Student: A lone phenylalanine sits amid the glutamates of this site, on a carrier domain-containing protein from Streptomyces. What does a minibinder need there?

The target is: MQNPYQAEQIHDIVREGLAQVLGTGADEITPDATLVGDLGAESLDLVEFRFEMETKLGVALPKSNVLDQLANALGGSERLYDERGGITELAAEVLRRSAFDYTAEQVHAGLRPYEVAAAATSANWAAFTHAIFDHLPENCTECGADKAELAVSGKAVCAGCGAALEAATGDEVMAEGVRAALAALGDAQPVG

The starting binder is: SFTPKESEEGLGFLQELMKEVEKGVPKEEHDAVLRAAYLIKYNTKDPEVRALARAVMQEVMDQ

Structure prediction before any mutation:
Amino acid sequence: MQNPYQAEQIHDIVREGLAQVLGTGADEITPDATLVGDLGAESLDLVEFRFEMETKLGVALPKSNVLDQLANALGGSERLYDERGGITELAAEVLRRSAFDYTAEQVHAGLRPYEVAAAATSANWAAFTHAIFDHLPENCTECGADKAELAVSGKAVCAGCGAALEAATGDEVMAEGVRAALAALGDAQPVG
Amino acid sequence: SFTPKESEEGLGFLQELMKEVEKGVPKEEHDAVLRAAYLIKYNTKDPEVRALARAVMQEVMDQ
């Protein structure tokens, strides 16, 4: 089914969720504000944000991170880091191809893992959250309709019967993004 | 939103939950405990209840 959300709708919901969790005004949450560096988010704030998005959208935001999933896909972390402990160009490219939509200015080879972790902005999280809804089922399991719409609650429902729709989880979307990026870069690892 | 009585019951629940959490929570139960505390925090306006809910969550995160 086609994603029923406009990107701006998700961005506004993400901004309000972050503002609520961090105790700040939504107007202080600019698209390029980093959660950690600019907004002072701590690990618990990110957990609360994940639960807030579950409440508002019925979406499961990812609990893992791209570098850990990449290490798993490659069978280890050897190809993720250079001799200085900075990320490799492979790792940077996988991050930029992820649903977070990182730019080259945000994520590039040589960044340390803590700098990668601190790079995420409200816009990056909004892009990922919106991308989760690109992973709705092809058809409603209740009635077979192929179109989604937004209920009064703001959640995605079947346009044919109103049944609740479940997108893929954030961890599943992230894992598929890692596999797709590796395939595109010619580095897909055989199952072993 | 919780009524004042529901917020008082939430406070009692969180106080008991904190006692159990301080003994240690198995990792597979972390999300369930975090979610239960967050749900109470989300539904109450009582600042004492909200603060305890966050303290329970922080205790789980520190394990």

Tutor: That is target Phe51, which the binder's second helix covers, while its third helix lies over target Leu44. All structures and outcomes here are computed, so every verdict on binding is a prediction from a modelled interface.

Student: What does Lys41→Ala do in the binder's second helix?

Tutor: Predicted affinity falls. The lysine lies against target Glu48 and forms a salt bridge with it, whereas alanine is too short to reach. The starting design remains the incumbent, the best so far, on which each new design is built.

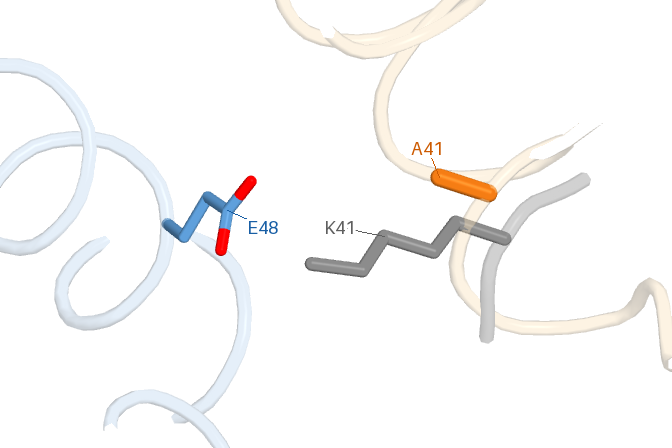
Binder Lys41→Ala near target Glu48, with the old side chain gray, the new one orange and the target blue. The close-ups each come from a single predicted structure, whose polar contacts are dashed; some don't hold up in repeat predictions, and the text doesn't count them.

Student: And Tyr42→Phe, next door?

Tutor: The prediction hardly moves. Tyrosine only grazes target Gln20, Glu52 and Thr55; phenylalanine settles against the latter two without evident benefit, so tyrosine stays.

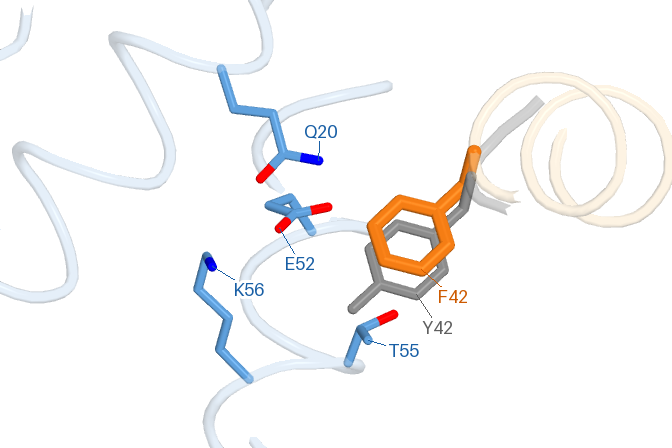
Binder Tyr42→Phe with target Gln20, Glu52, Thr55 and Lys56.

Student: What about His30→Gln with Gln58→Lys?

Tutor: Predicted affinity holds level, and neither is kept. Binder position 30 makes no lasting contact either way, while position 58, in the third helix, lets go of target Leu44.

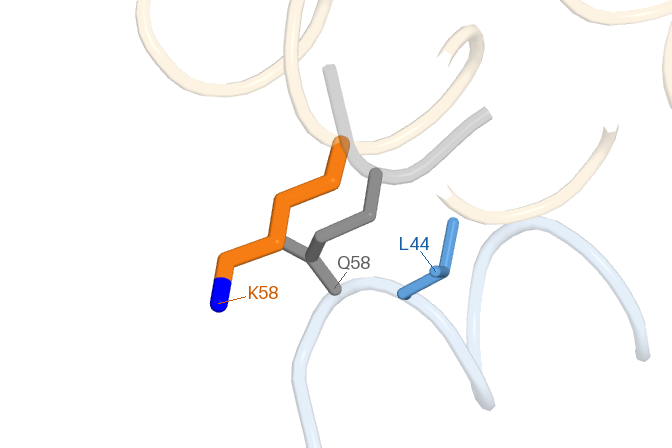
Binder Gln58→Lys beside target Leu44.

Student: How does Met61→His fare, near the end of the third helix?

Tutor: It brings a predicted gain and joins the incumbent. Methionine rests on target Ser43 and Val47; histidine touches Ser43 and Leu44 and hydrogen-bonds to the serine. A polar ring plausibly suits that hydroxyl.

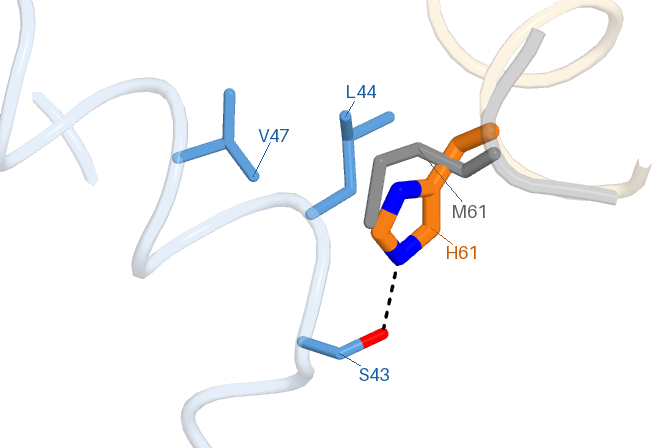
Binder Met61→His with target Ser43, Leu44 and Val47.

Student: Then His61→Leu?

Tutor: The modelled interface deteriorates. Leucine still touches target Ser43 and Leu44 but cannot make the hydrogen bond, which suggests that bond matters, although binder Tyr38 and Tyr42 also lose contacts. Histidine stays.

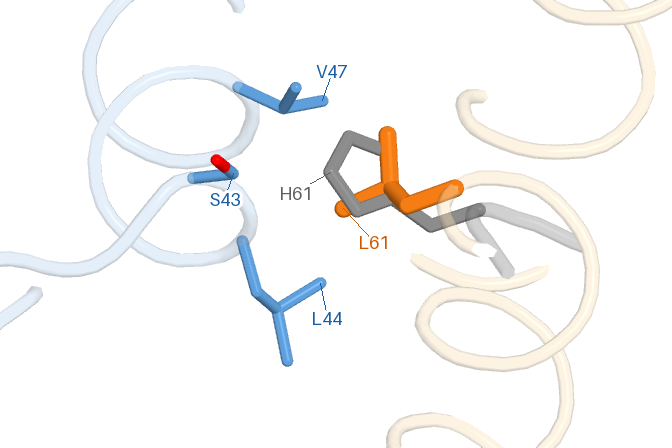
Binder His61→Leu with target Ser43, Leu44 and Val47.

Student: What happens with Tyr38→Phe in the second helix?

Tutor: Predicted affinity rises, making this the incumbent. The ring still lies against target Glu48, Phe51 and Glu52, but its hydrogen bond to Glu52 is gone. The contacts don't explain the gain; perhaps the hydroxyl costs more to remove from water than its bond repays.

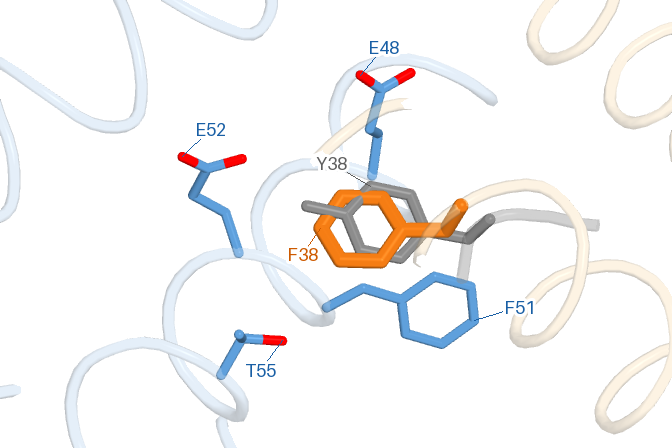
Binder Tyr38→Phe among target Glu48, Phe51, Glu52 and Thr55.

Student: And Arg54→Val in the third helix?

Tutor: A large predicted loss, so arginine stays. It lies along target Leu44 and forms salt bridges with Asp45 and Glu48. Short, uncharged valine holds none of them.

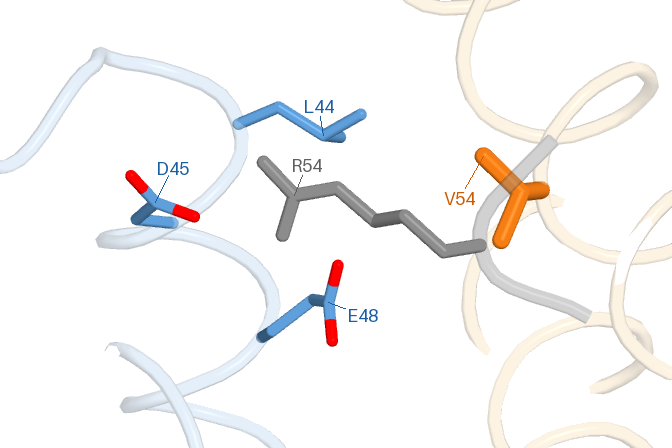
Binder Arg54→Val facing target Leu44, Asp45 and Glu48.

Student: Suppose Arg35→Val comes with Lys41→Arg?

Tutor: Predicted affinity drops, and both are discarded. Valine still touches target Phe51 but gives up the salt bridge to target Glu54, while the new arginine preserves the pairing with target Glu48. Position 35 seems the likelier cause, but this design cannot separate them.

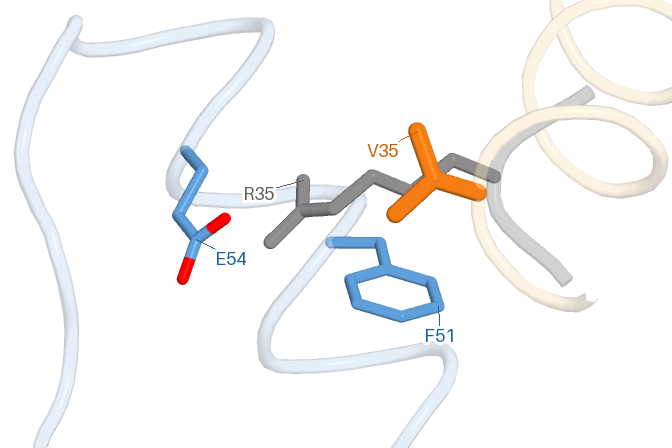
Binder Arg35→Val beside target Phe51 and Glu54.

Student: What does Tyr42→Phe do on the present incumbent?

Tutor: Again the prediction is about the same. Tyrosine now rests on target Glu52 and Thr55, and phenylalanine adds target Lys56 without earning a place.

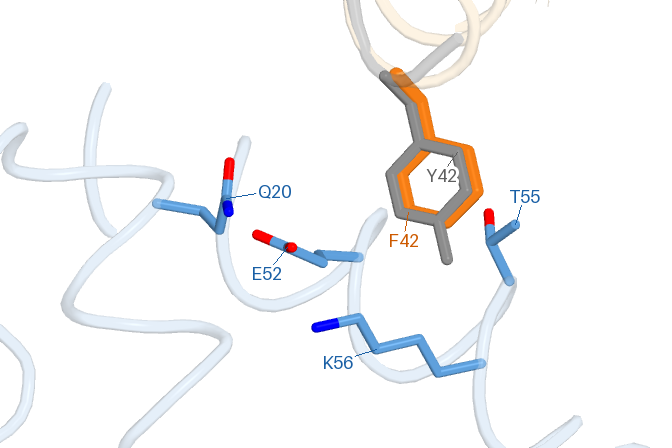
Binder Tyr42→Phe near target Gln20, Glu52, Thr55 and Lys56.

Student: And Leu34→Met together with Tyr42→Phe?

Tutor: The modelled interface is no better or worse, so the incumbent stands. Methionine, in the second helix, keeps leucine's contact with target Phe51 and also reaches Val47; phenylalanine again adds target Lys56. More contact need not mean higher predicted affinity.

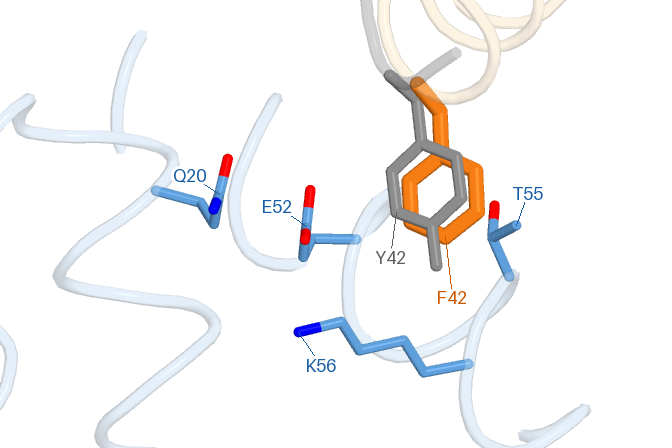
Binder Tyr42→Phe beside target Gln20, Glu52, Thr55 and Lys56.

Student: How about Arg54→Ile with His61→Thr?

Tutor: Predicted affinity falls steeply, and neither is retained. Isoleucine loses the hold on target Leu44, Asp45 and Glu48, and threonine only brushes target Ser43 and Leu44, without the hydrogen bond. Earlier designs suggest both mutations could contribute.

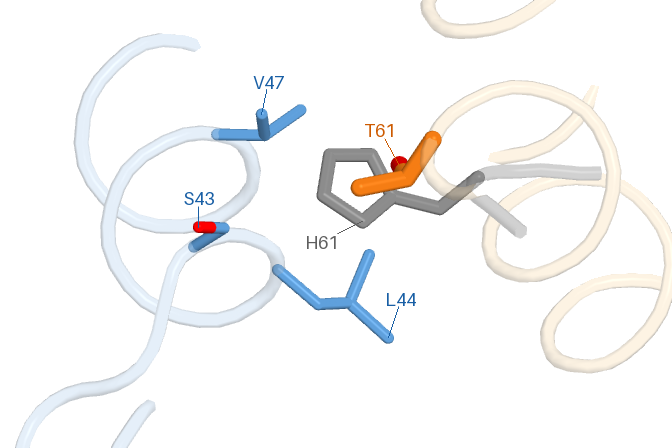
Binder His61→Thr with target Ser43, Leu44 and Val47.

Student: What comes of Arg35→Gly with Lys41→Met?

Tutor: The modelled interface deteriorates sharply, leaving the incumbent in place. Glycine loses the bridge to target Glu54 and scarcely meets Phe51. Methionine still touches target Glu48 but has no charge to pair with it. Glycine may also loosen the helix, though each mutation's share is unknown.

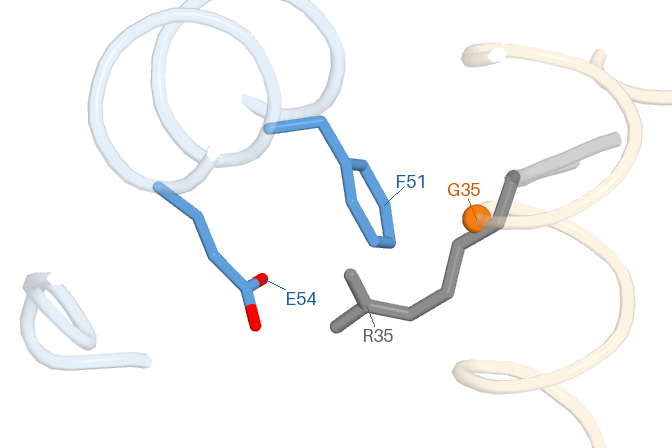
Binder Arg35→Gly beside target Phe51 and Glu54.

Student: And Gln58→Phe?

Tutor: That is a predicted loss, so glutamine stays. Both side chains touch target Leu44, and the contacts offer no explanation.

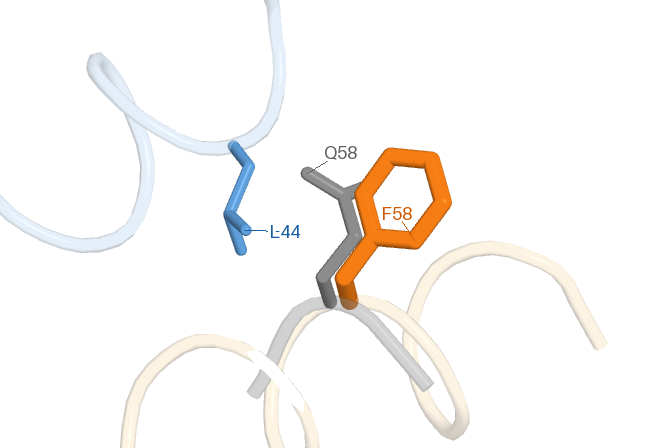
Binder Gln58→Phe beside target Leu44.

Student: What about Leu34→Phe with Arg35→Asn?

Tutor: Predicted affinity declines, and the pair is dropped. Phenylalanine extends beyond target Phe51 to Leu44, Val47 and Glu48, but binder Met57 loses touch with target Leu44 and Phe51, possibly through crowding. Asparagine keeps contact with target Phe51 without bridging to Glu54. Either mutation could be responsible.

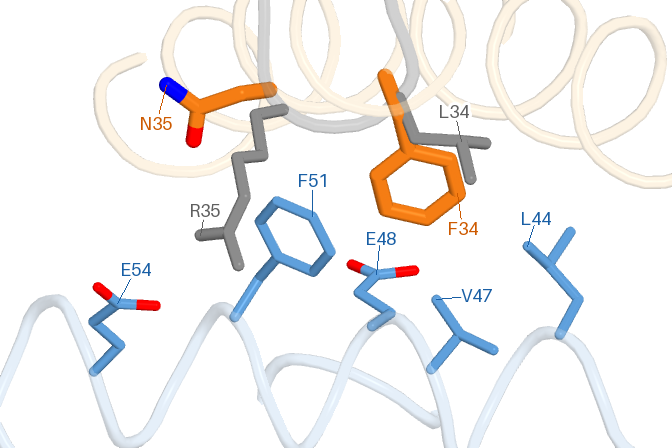
Binder Leu34→Phe and Arg35→Asn with target Leu44, Val47, Glu48, Phe51 and Glu54.

Student: And Arg35→Phe alone?

Tutor: Predicted affinity is essentially unchanged, so arginine remains. The salt bridge to target Glu54 goes, but so does a like-charge approach to target Lys63, and contact with Phe51 persists. The bridge seems dispensable when a large side chain still covers that target ring.

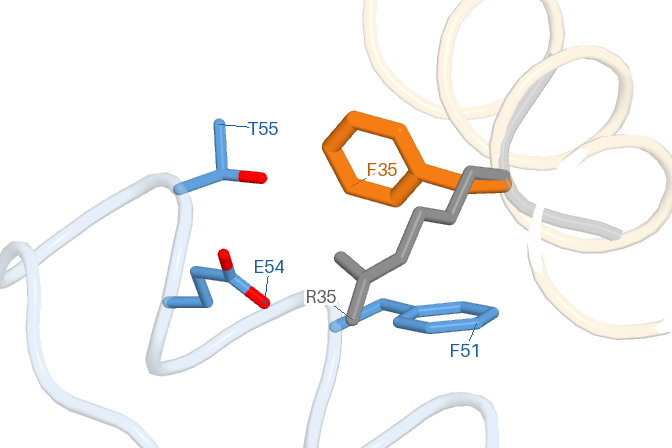
Binder Arg35→Phe with target Phe51, Glu54 and Thr55.

Student: How does Leu34→Met with Tyr42→Arg turn out?

Tutor: The modelled interface improves, and both enter the incumbent. Methionine again adds target Val47. Arginine keeps the contacts with target Glu52 and Thr55 and forms a salt bridge to Glu52, despite the nearby positive Lys56. Since Met34 with Phe42 is neutral in the binder, arginine probably makes the difference, though it may need the methionine.

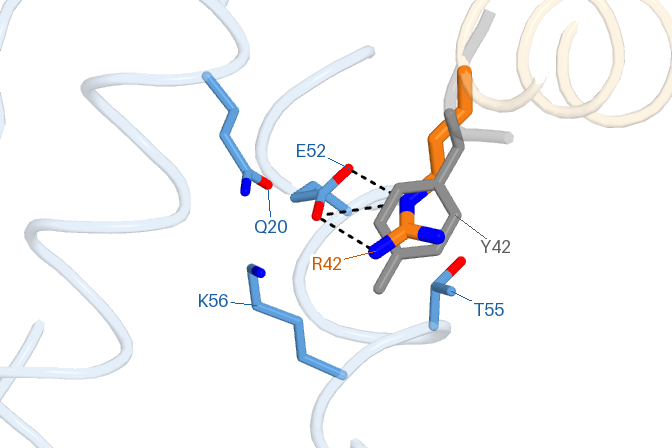
Binder Tyr42→Arg with target Gln20, Glu52, Thr55 and Lys56.

Student: What does Arg54→Glu do?

Tutor: It causes a large predicted loss and is rejected. The contact with target Leu44 and the bridges to Asp45 and Glu48 vanish, and those acids probably repel the glutamate.

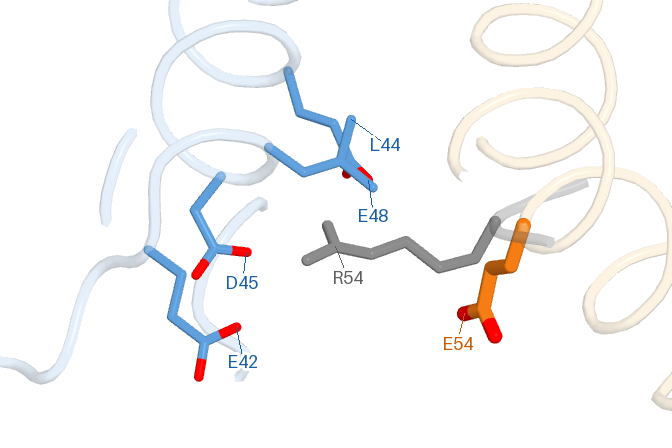
Binder Arg54→Glu facing target Glu42, Leu44, Asp45 and Glu48.

Student: Which design is best overall?

Tutor: The one carrying Leu34→Met, Tyr38→Phe, Tyr42→Arg and Met61→His. It shows a large predicted gain over the start, and its interface is modelled with confidence.

Its sequence is: SFTPKESEEGLGFLQELMKEVEKGVPKEEHDAVMRAAFLIKRNTKDPEVRALARAVMQEVHDQ

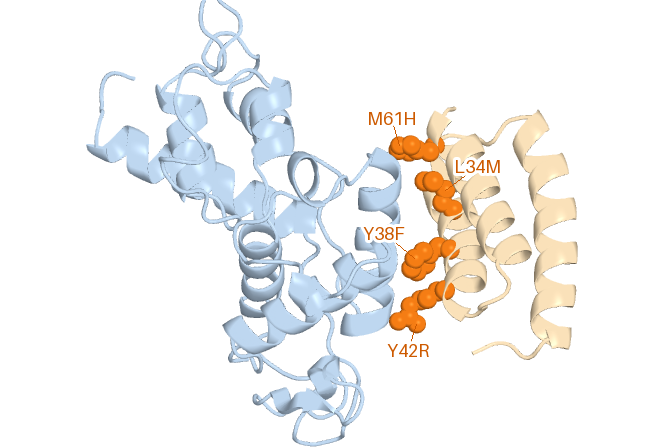
The final complex, with the target pale blue, the binder pale orange and the side chains that differ from the start as orange spheres.

Student: So what does this target want from a binder?

Tutor: The predictions favor positive side chains facing its acids: binder Arg54 against target Asp45 and Glu48 above all, binder Lys41 against Glu48, and probably binder Arg42 against Glu52. Around target Phe51 they favor phenylalanine over tyrosine at binder position 38, and accept methionine or leucine at 34 and something large, arginine or phenylalanine, at 35. At binder position 61 they prefer histidine, hydrogen-bonded to target Ser43. Binder Met57 covers target Leu44 and binder Asp31 pairs with target Arg50 and Lys63, but no mutation tests either.

On the binder, the predictions disfavor aliphatic or acidic replacements at 54, alanine at 41, leucine at 61 and phenylalanine at 58. Small residues at 35 also look unfavorable, though they appear only alongside other mutations.